Side-chain edits in a minibinder against ribosomal protein uL29

The target was large ribosomal subunit protein uL29 from Myxococcia, with the sequence: MIAKELRTKDDKELNVLLAEARSKLFDHKIKNGIHQLVDVSQIRKTRREIARIETILRSREIAKASQAEQE

The starting design was an 83-residue minibinder: SARERQVKELGELLVKVLPEFDTAEEVLEAILALKEEQGLSKQNVLNIFMYMRQEIRRQGSPVAKEQLAMVDDVERLFRKAMA

In silico complex, binder last:
């Protein structure tokens, strides 16, 4: 999913996507630990997806805290 | 100030996630999206770059020089985009 589409989603939807991506990464790590993973690029792709979602969620928390401080 | 704190924290966040980006263009895209979404001025973004450099130097990691070079590239692209 591209970054633009992720930014259209609310925090609840993003947390669902984050949980799904983390589960996918866990499955890849399990397969890698038993030498079944043949495409290491999938691990990096999943990490990038997680980082994008976390960045959006955290940046929204930062903005909310800043606005609350001003009010 | 609240906006100054926001800008500093965004800089620190971007350093934390910087290893997951492949190119300066990807980092710029994220910064432009933050600028639009959070109503940041051009000067706010320039301050984000300053706080990123400050955080990279504070961490002192083995890849600090590489990360500082990435921030320099992103700022160059940002200034070109704002011209």
């Amino acid at each position: 999913m591209i970054a633009k589409e992720l930014r259209t989603k609310d925090d609840k939807e993003l947390n669902v996507l984050l949980a799904e991506a983390r589960s996918k990464l866990f499955d890849h790590k399990i397969k890698n630990g038993i030498h079944q993973l043949v495409d290491v690029s999938q691990i990096r792709k999943t990490r990038r997806e997680i980082a994008r979602i976390e960045t959006i969620l955290r940046s929204r928390e930062i903005a909310k805290a800043s606005q609350a401080e001003q009010e | 100030s609240a906006r100054e704190r926001q800008v500093k924290e965004l800089g620190e966040l971007l350093v934390k996630v910087l290893p997951e980006f492949d190119t300066a263009e990807e980092v710029l895209e994220a910064i432009l999206a933050l600028k639009e979404e959070q109503g940041l001025s051009k000067q706010n973004v320039l301050n984000i770059f300053m706080y990123m450099r400050q955080e990279i130097r504070r961490q002192g990691s083995p890849v600090a020089k590489e990360q500082l070079a990435m921030v320099d590239d992103v700022e160059r692209l940002f200034r070109k985009a704002m011209a």

The site lay mainly along a helical stretch of the target, from Arg44 to Glu69. At its centre, Leu10 and Leu13 of the binder's first helix covered target Thr55, Arg58, Ser59 and Ile62. Salt bridges flanked this patch, with acidic binder residues meeting target arginines and binder Arg5 meeting target Glu69. The binder's second helix ran alongside and reached target Arg7. Nothing was measured in the laboratory, and all structures and binding effects were computational predictions.

The first mutant changed binder Leu10 to Asp. Of the two, the running best (then the starting design) and the mutant, the better predicted binder was the running best. The leucine had rested against target Ser59 and Ile62, whereas the aspartate version could not be placed reliably on the target. A short, charged side chain was probably a poor partner for the nonpolar isoleucine.

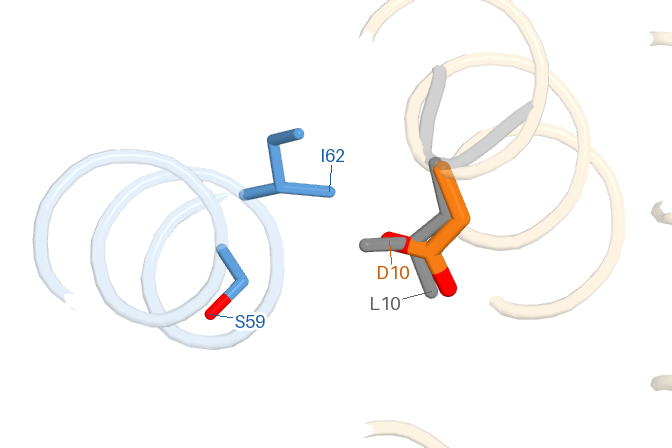
Binder Leu10 to Asp, overlaid on the earlier pose, with the old side chain in gray, the new one in orange and target Ser59 and Ile62 in blue. Each close-up shows one of several predicted models, with close polar atoms joined by dashes; the text goes by what most predictions agree on, which may be fewer bonds.

When the binder was given Leu13 to Lys, it was predicted to bind the target worse. Leu13, a helical turn beyond Leu10, had lain across target Thr55, Arg58 and Ser59, and with lysine no dependable complex emerged. The edit may have both loosened the packing and brought a positive charge close to that of target Arg58.

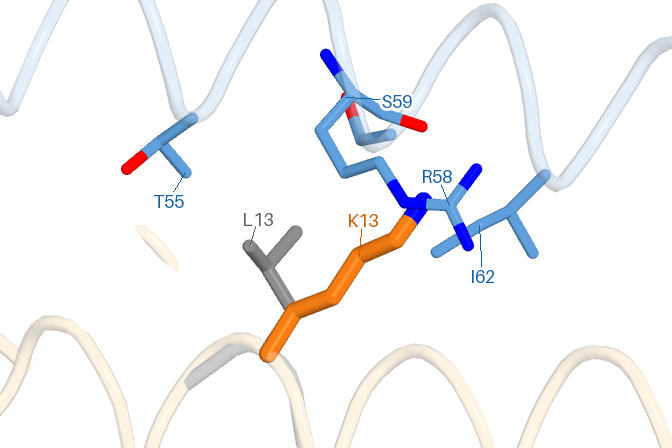
Binder Leu13 to Lys, overlaid on the earlier pose, with target Thr55, Arg58, Ser59 and Ile62.

With Leu68 to Phe in place, computed binding was about the same as for the running best. This position, in the binder's fourth helix, made no lasting contact with the target as either residue, so the aromatic ring apparently added nothing to the interface. The leucine was retained.

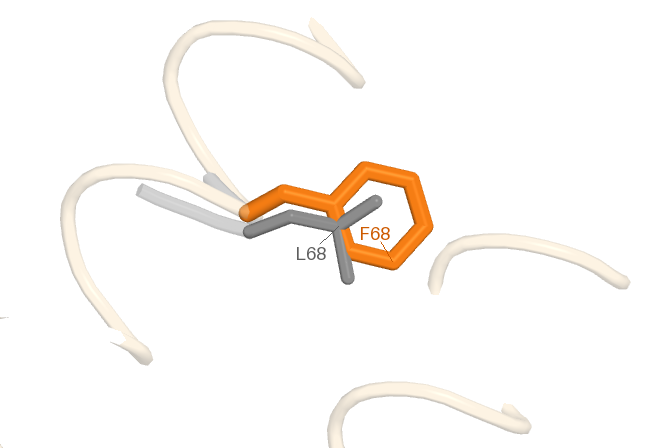
Binder Leu68 to Phe, with no target residue near enough to be drawn.

Changing Ile31 to Thr, in the binder's second helix, left predicted affinity essentially unchanged. Neither side chain engaged the target steadily. Elsewhere, binder Glu20 gained a salt bridge to target Arg47 while binder Glu26 lost its bridge to target Arg52, changes that may have offset each other. The edit was not kept.

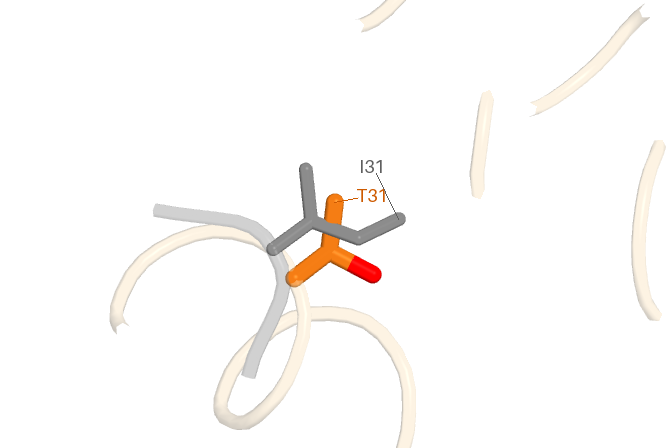
Binder Ile31 to Thr, with no target residue within drawing range.

Following Val63 to Thr, in a binder loop, the modelled complex showed improved binding. Neither valine nor threonine was in steady contact with the target, and the only change elsewhere was that binder Ala2 stopped packing against target Ser66. Threonine is similar to valine in size and more polar, but the contacts did not explain the gain. This mutant became the running best.

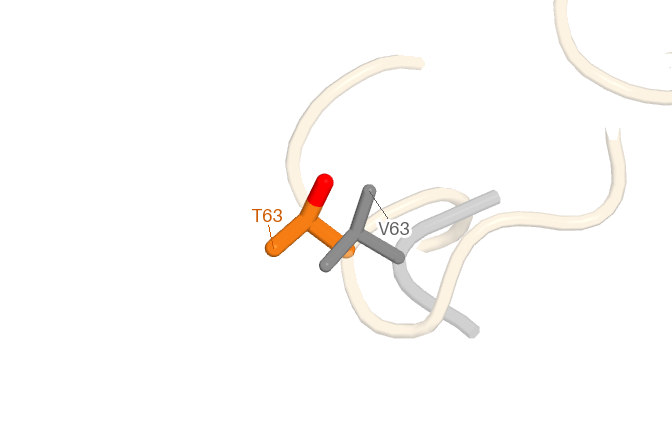
Binder Val63 to Thr, with no target residue close enough to appear.

The next mutant changed binder Leu10 to Ala, and of the two designs the running best was by far the better predicted binder. The leucine's contacts with target Ser59 and Ile62 gave way to an uncertain binding arrangement. Since alanine carries no charge, the result suggested that losing the leucine's nonpolar bulk was damaging in itself.

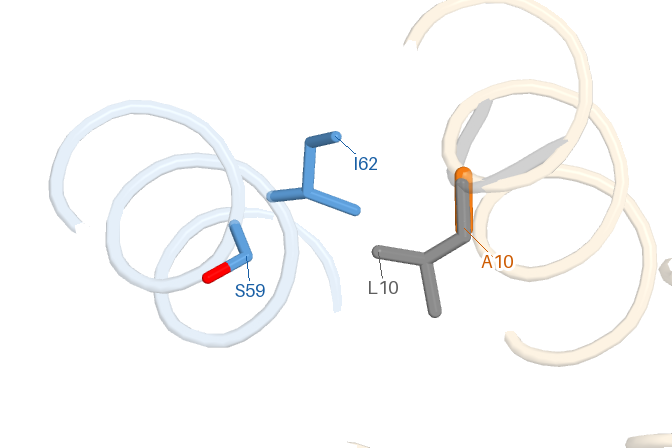
Binder Leu10 to Ala, overlaid on the earlier pose, with target Ser59 and Ile62.

Given Arg3 to His, near the start of its first helix, the binder was expected to bind the target worse. The arginine had only grazed target Ser66, yet the histidine mutant had no well-defined position on the target. So faint a contact did not account for the loss.

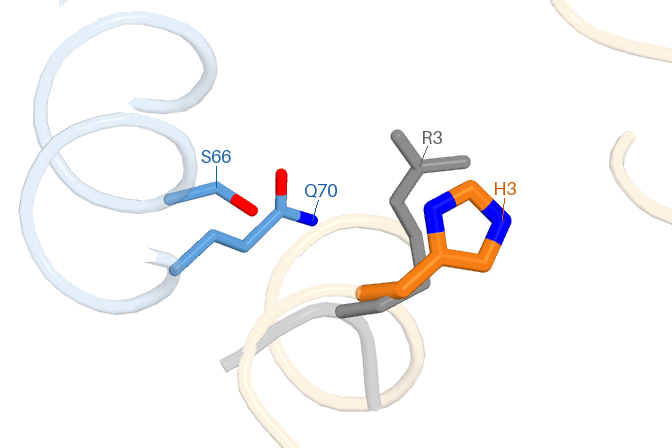
Binder Arg3 to His, shown with target Ser66 and Gln70.

With Arg5 to Tyr in the same helix, predicted binding was much weaker than for the running best. Binder Arg5 had formed a salt bridge with target Glu69, and the mutant yielded no trustworthy model of the complex. Tyrosine can donate a hydrogen bond but has no positive charge, so loss of the charge pair was a plausible cause.

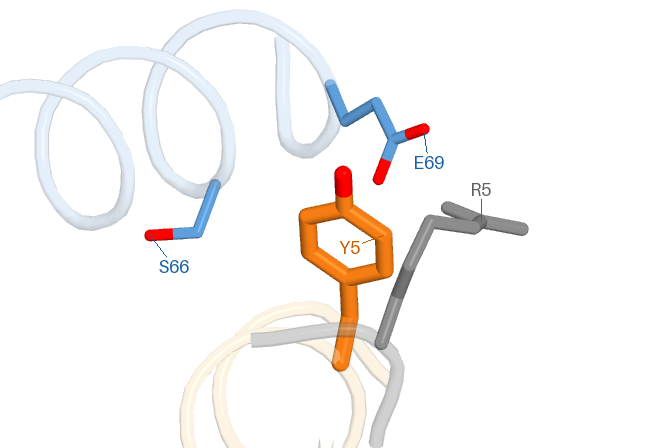
Binder Arg5 to Tyr, shown with target Ser66 and Glu69.

Changing binder Ala2 to Glu sharply lowered computed affinity. The alanine, at the tip of the first helix, had sat against target Glu69 and made a backbone hydrogen bond to target Ser66. With glutamate, the binder's placement became doubtful. A longer, acidic side chain would be expected to repel target Glu69 and might also have crowded this close approach.

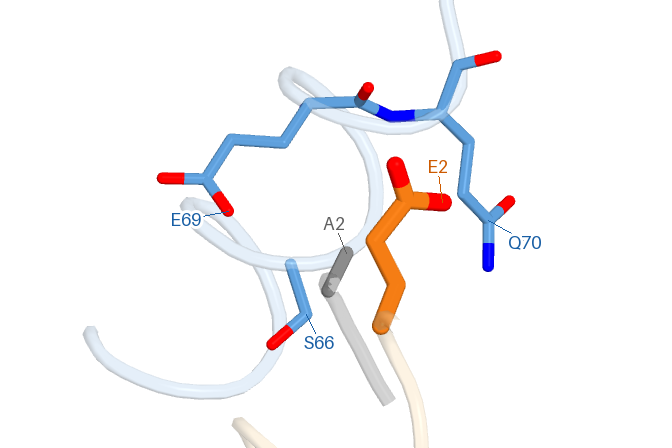
Binder Ala2 to Glu, shown with target Ser66, Glu69 and Gln70.

Following Gln38 to Trp, in the binder's second helix, the complex showed severely impaired binding in the prediction. The glutamine had hydrogen-bonded to the backbone of target Ser59 and touched target Ala63, while the tryptophan mutant found no convincing fit. The large indole ring was perhaps too bulky for this space, or unable to reproduce the hydrogen bond.

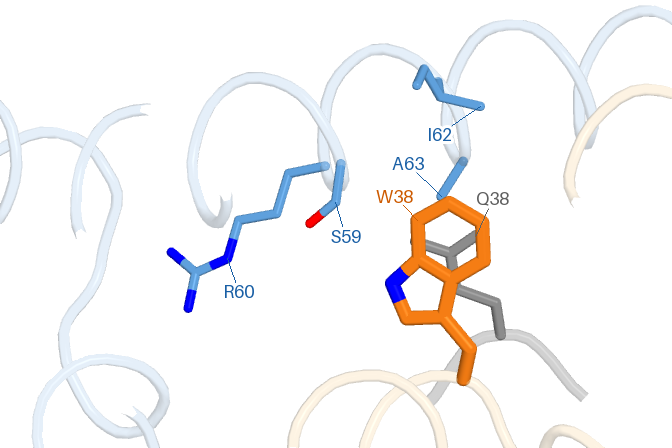
Binder Gln38 to Trp, shown with target Ser59, Arg60, Ile62 and Ala63.

Leu10 to Asp was then tried again, now in the binder carrying Thr63, and the running best was the better predicted binder by a wide margin. Once more, removing the leucine from target Ser59 and Ile62 left no reliable bound arrangement. Aspartate was thus disfavored in both backgrounds, consistent with a need for a sizeable nonpolar side chain.

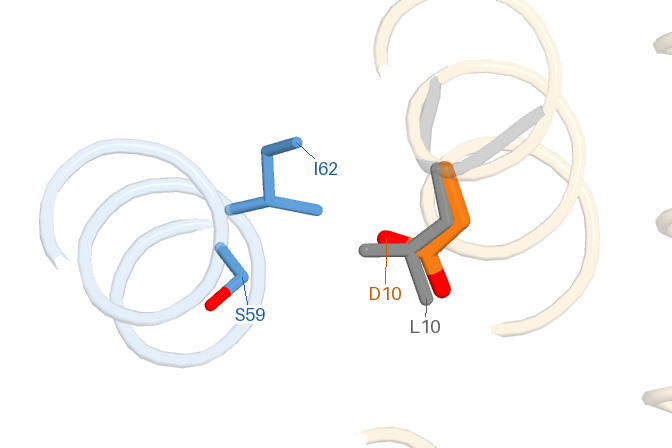
Binder Leu10 to Asp, superimposed on the earlier pose beside target Ser59 and Ile62.

When the binder was given Gln38 to His, it was predicted to bind the target far better. In place of glutamine's bond to the target Ser59 backbone and its contact with target Ala63, histidine hydrogen-bonded to target Ser59 and lay against both that serine and target Arg60. The wider interface also shifted, as binder Phe21 came to rest on target Arg48 and Ala51. At target Ser66, binder Ala2 regained its packing but lost its backbone hydrogen bond, and binder Gln6 lost both its hydrogen bond and its packing.

A compact polar ring may have combined hydrogen bonding with a flat packing surface in a space that could not accommodate tryptophan. His38 was carried forward with Thr63 in the new running best.

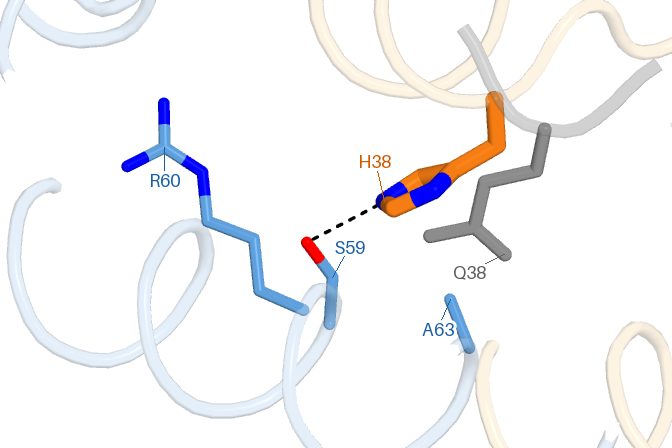
Binder Gln38 to His, shown with target Ser59, Arg60 and Ala63.

With Leu34 to Gly in the binder's second helix, modelled binding was far weaker than for the running best. The leucine had pressed against target Thr55, and without it the binding geometry was unresolved. Glycine offers no side chain for packing and tends to destabilize helices, and either effect could have contributed.

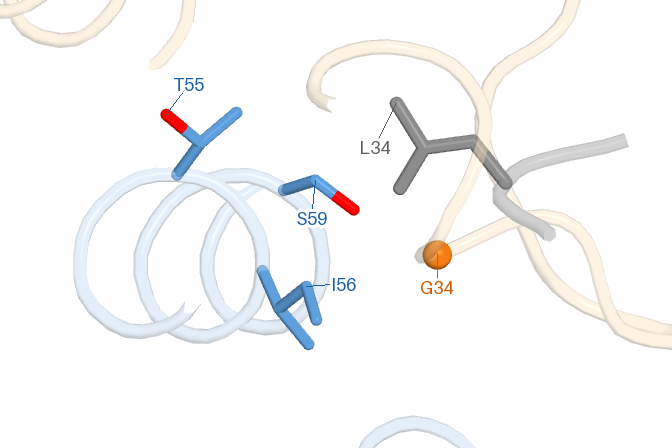
Binder Leu34 to Gly, shown with target Thr55, Ile56 and Ser59.

Changing Glu29 to Met, in the same binder helix, lowered predicted affinity. The glutamate had lain against target Ile2 and Ala3 and hydrogen-bonded to the backbone of target Ala3 and Lys4, whereas methionine merely brushed Ala3. Binder Phe21 and Glu26 also lost their packing against target Arg48, as did binder Ala33 against target Ala3. A carboxylate suits the exposed backbone NH groups at the start of a helix, and methionine probably could not replace that anchor.

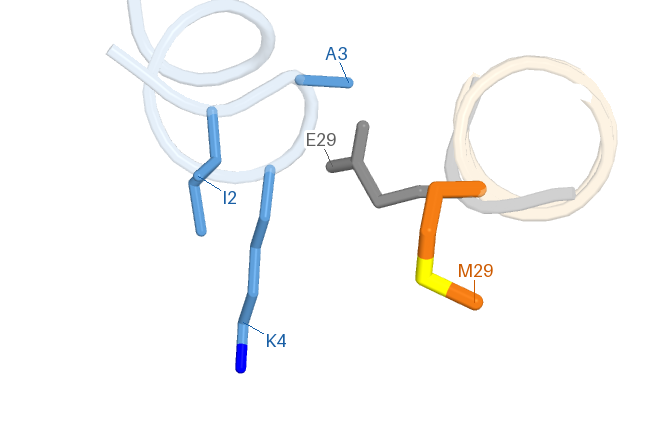
Binder Glu29 to Met, shown with target Ile2, Ala3 and Lys4.

Following Ala30 to Leu, at the neighboring binder position, the complex showed greatly improved computed binding. Alanine had scarcely reached target Ala3, while leucine extended to target Thr55. Binder Ala2 recovered its backbone hydrogen bond to target Ser66, binder Glu9 gained a salt bridge to target Arg58, and binder Val17 met target Ala51, although binder Leu13 lost contact with target Ile62. The larger side chain likely filled a gap and helped to seat the first helix. This mutant became the running best.

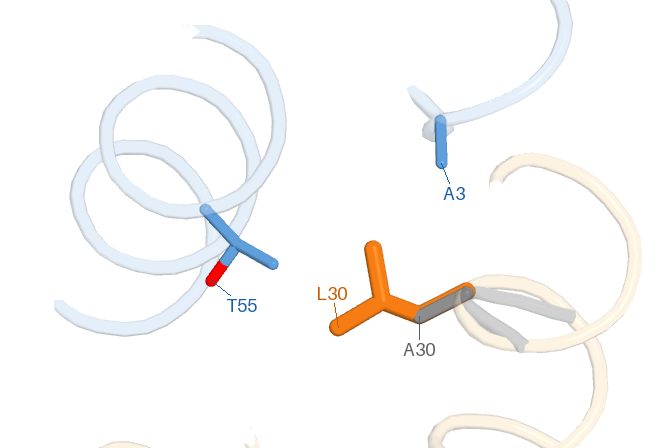
Binder Ala30 to Leu, shown with target Ala3 and Thr55.

Between the running best and a mutant changing binder Ala2 to Thr, neither was clearly the better predicted binder. Alanine had touched target Ser66 and Gln70 and made a backbone hydrogen bond to the serine, while threonine kept only the packing against Ser66. The position appeared to tolerate a small neutral replacement, in contrast to the earlier glutamate. The alanine was retained.

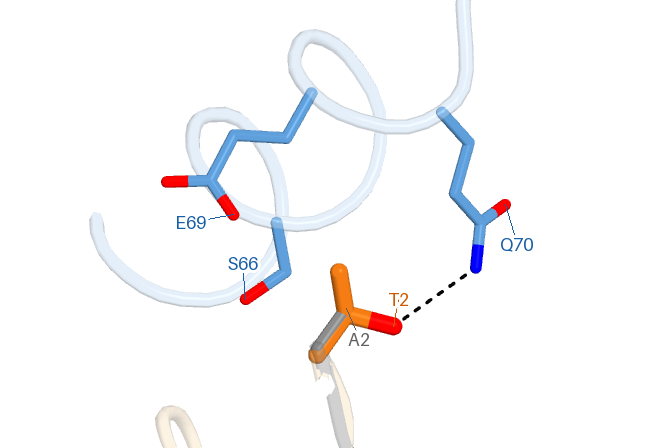
Binder Ala2 to Thr, shown with target Ser66, Glu69 and Gln70.

The best design overall combined Val63 to Thr, Gln38 to His and Ala30 to Leu. It was predicted to bind far better than the starting design, and its interface was modelled with confidence.

Its sequence was: SARERQVKELGELLVKVLPEFDTAEEVLELILALKEEHGLSKQNVLNIFMYMRQEIRRQGSPTAKEQLAMVDDVERLFRKAMA

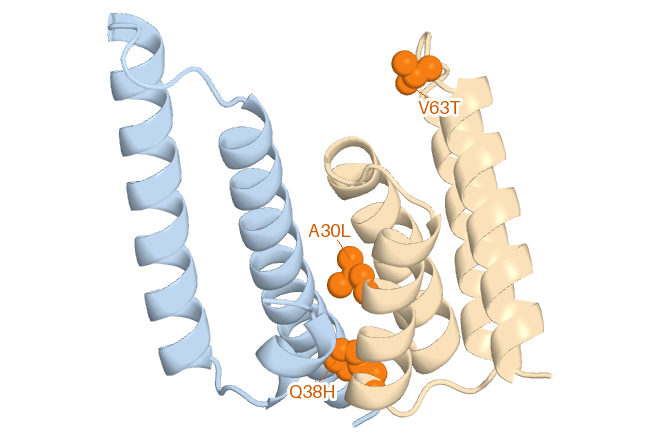
The whole final complex, with the target in pale blue, the binder in pale orange and the side chains that differ from the start as orange spheres.

Taken together, the predictions favored a nonpolar centre, with leucines at binder positions 10, 13, 30 and 34 covering the target helix around Thr55, Arg58 and Ser59. Beside it they favored histidine at binder position 38, bonded to target Ser59, and glutamate at position 29, bonded to the backbone near the target's amino terminus. Threonine at binder position 63 and arginine at position 3 were also preferred to the alternatives compared, for reasons the contacts did not reveal.

Around the centre, the favored design matched the target's charges. Binder Arg5 paired with target Glu69, next to a small neutral residue at binder position 2. Binder Glu9, Asp22, Glu26, Glu36 and Glu37 paired with target arginines, although no edit tested these acidic positions. The predictions argued against shrinking the central leucines or replacing them with charged residues, against an acid at binder position 2 or a ring as large as tryptophan at position 38, and against giving up the charged side chains at positions 5 and 29.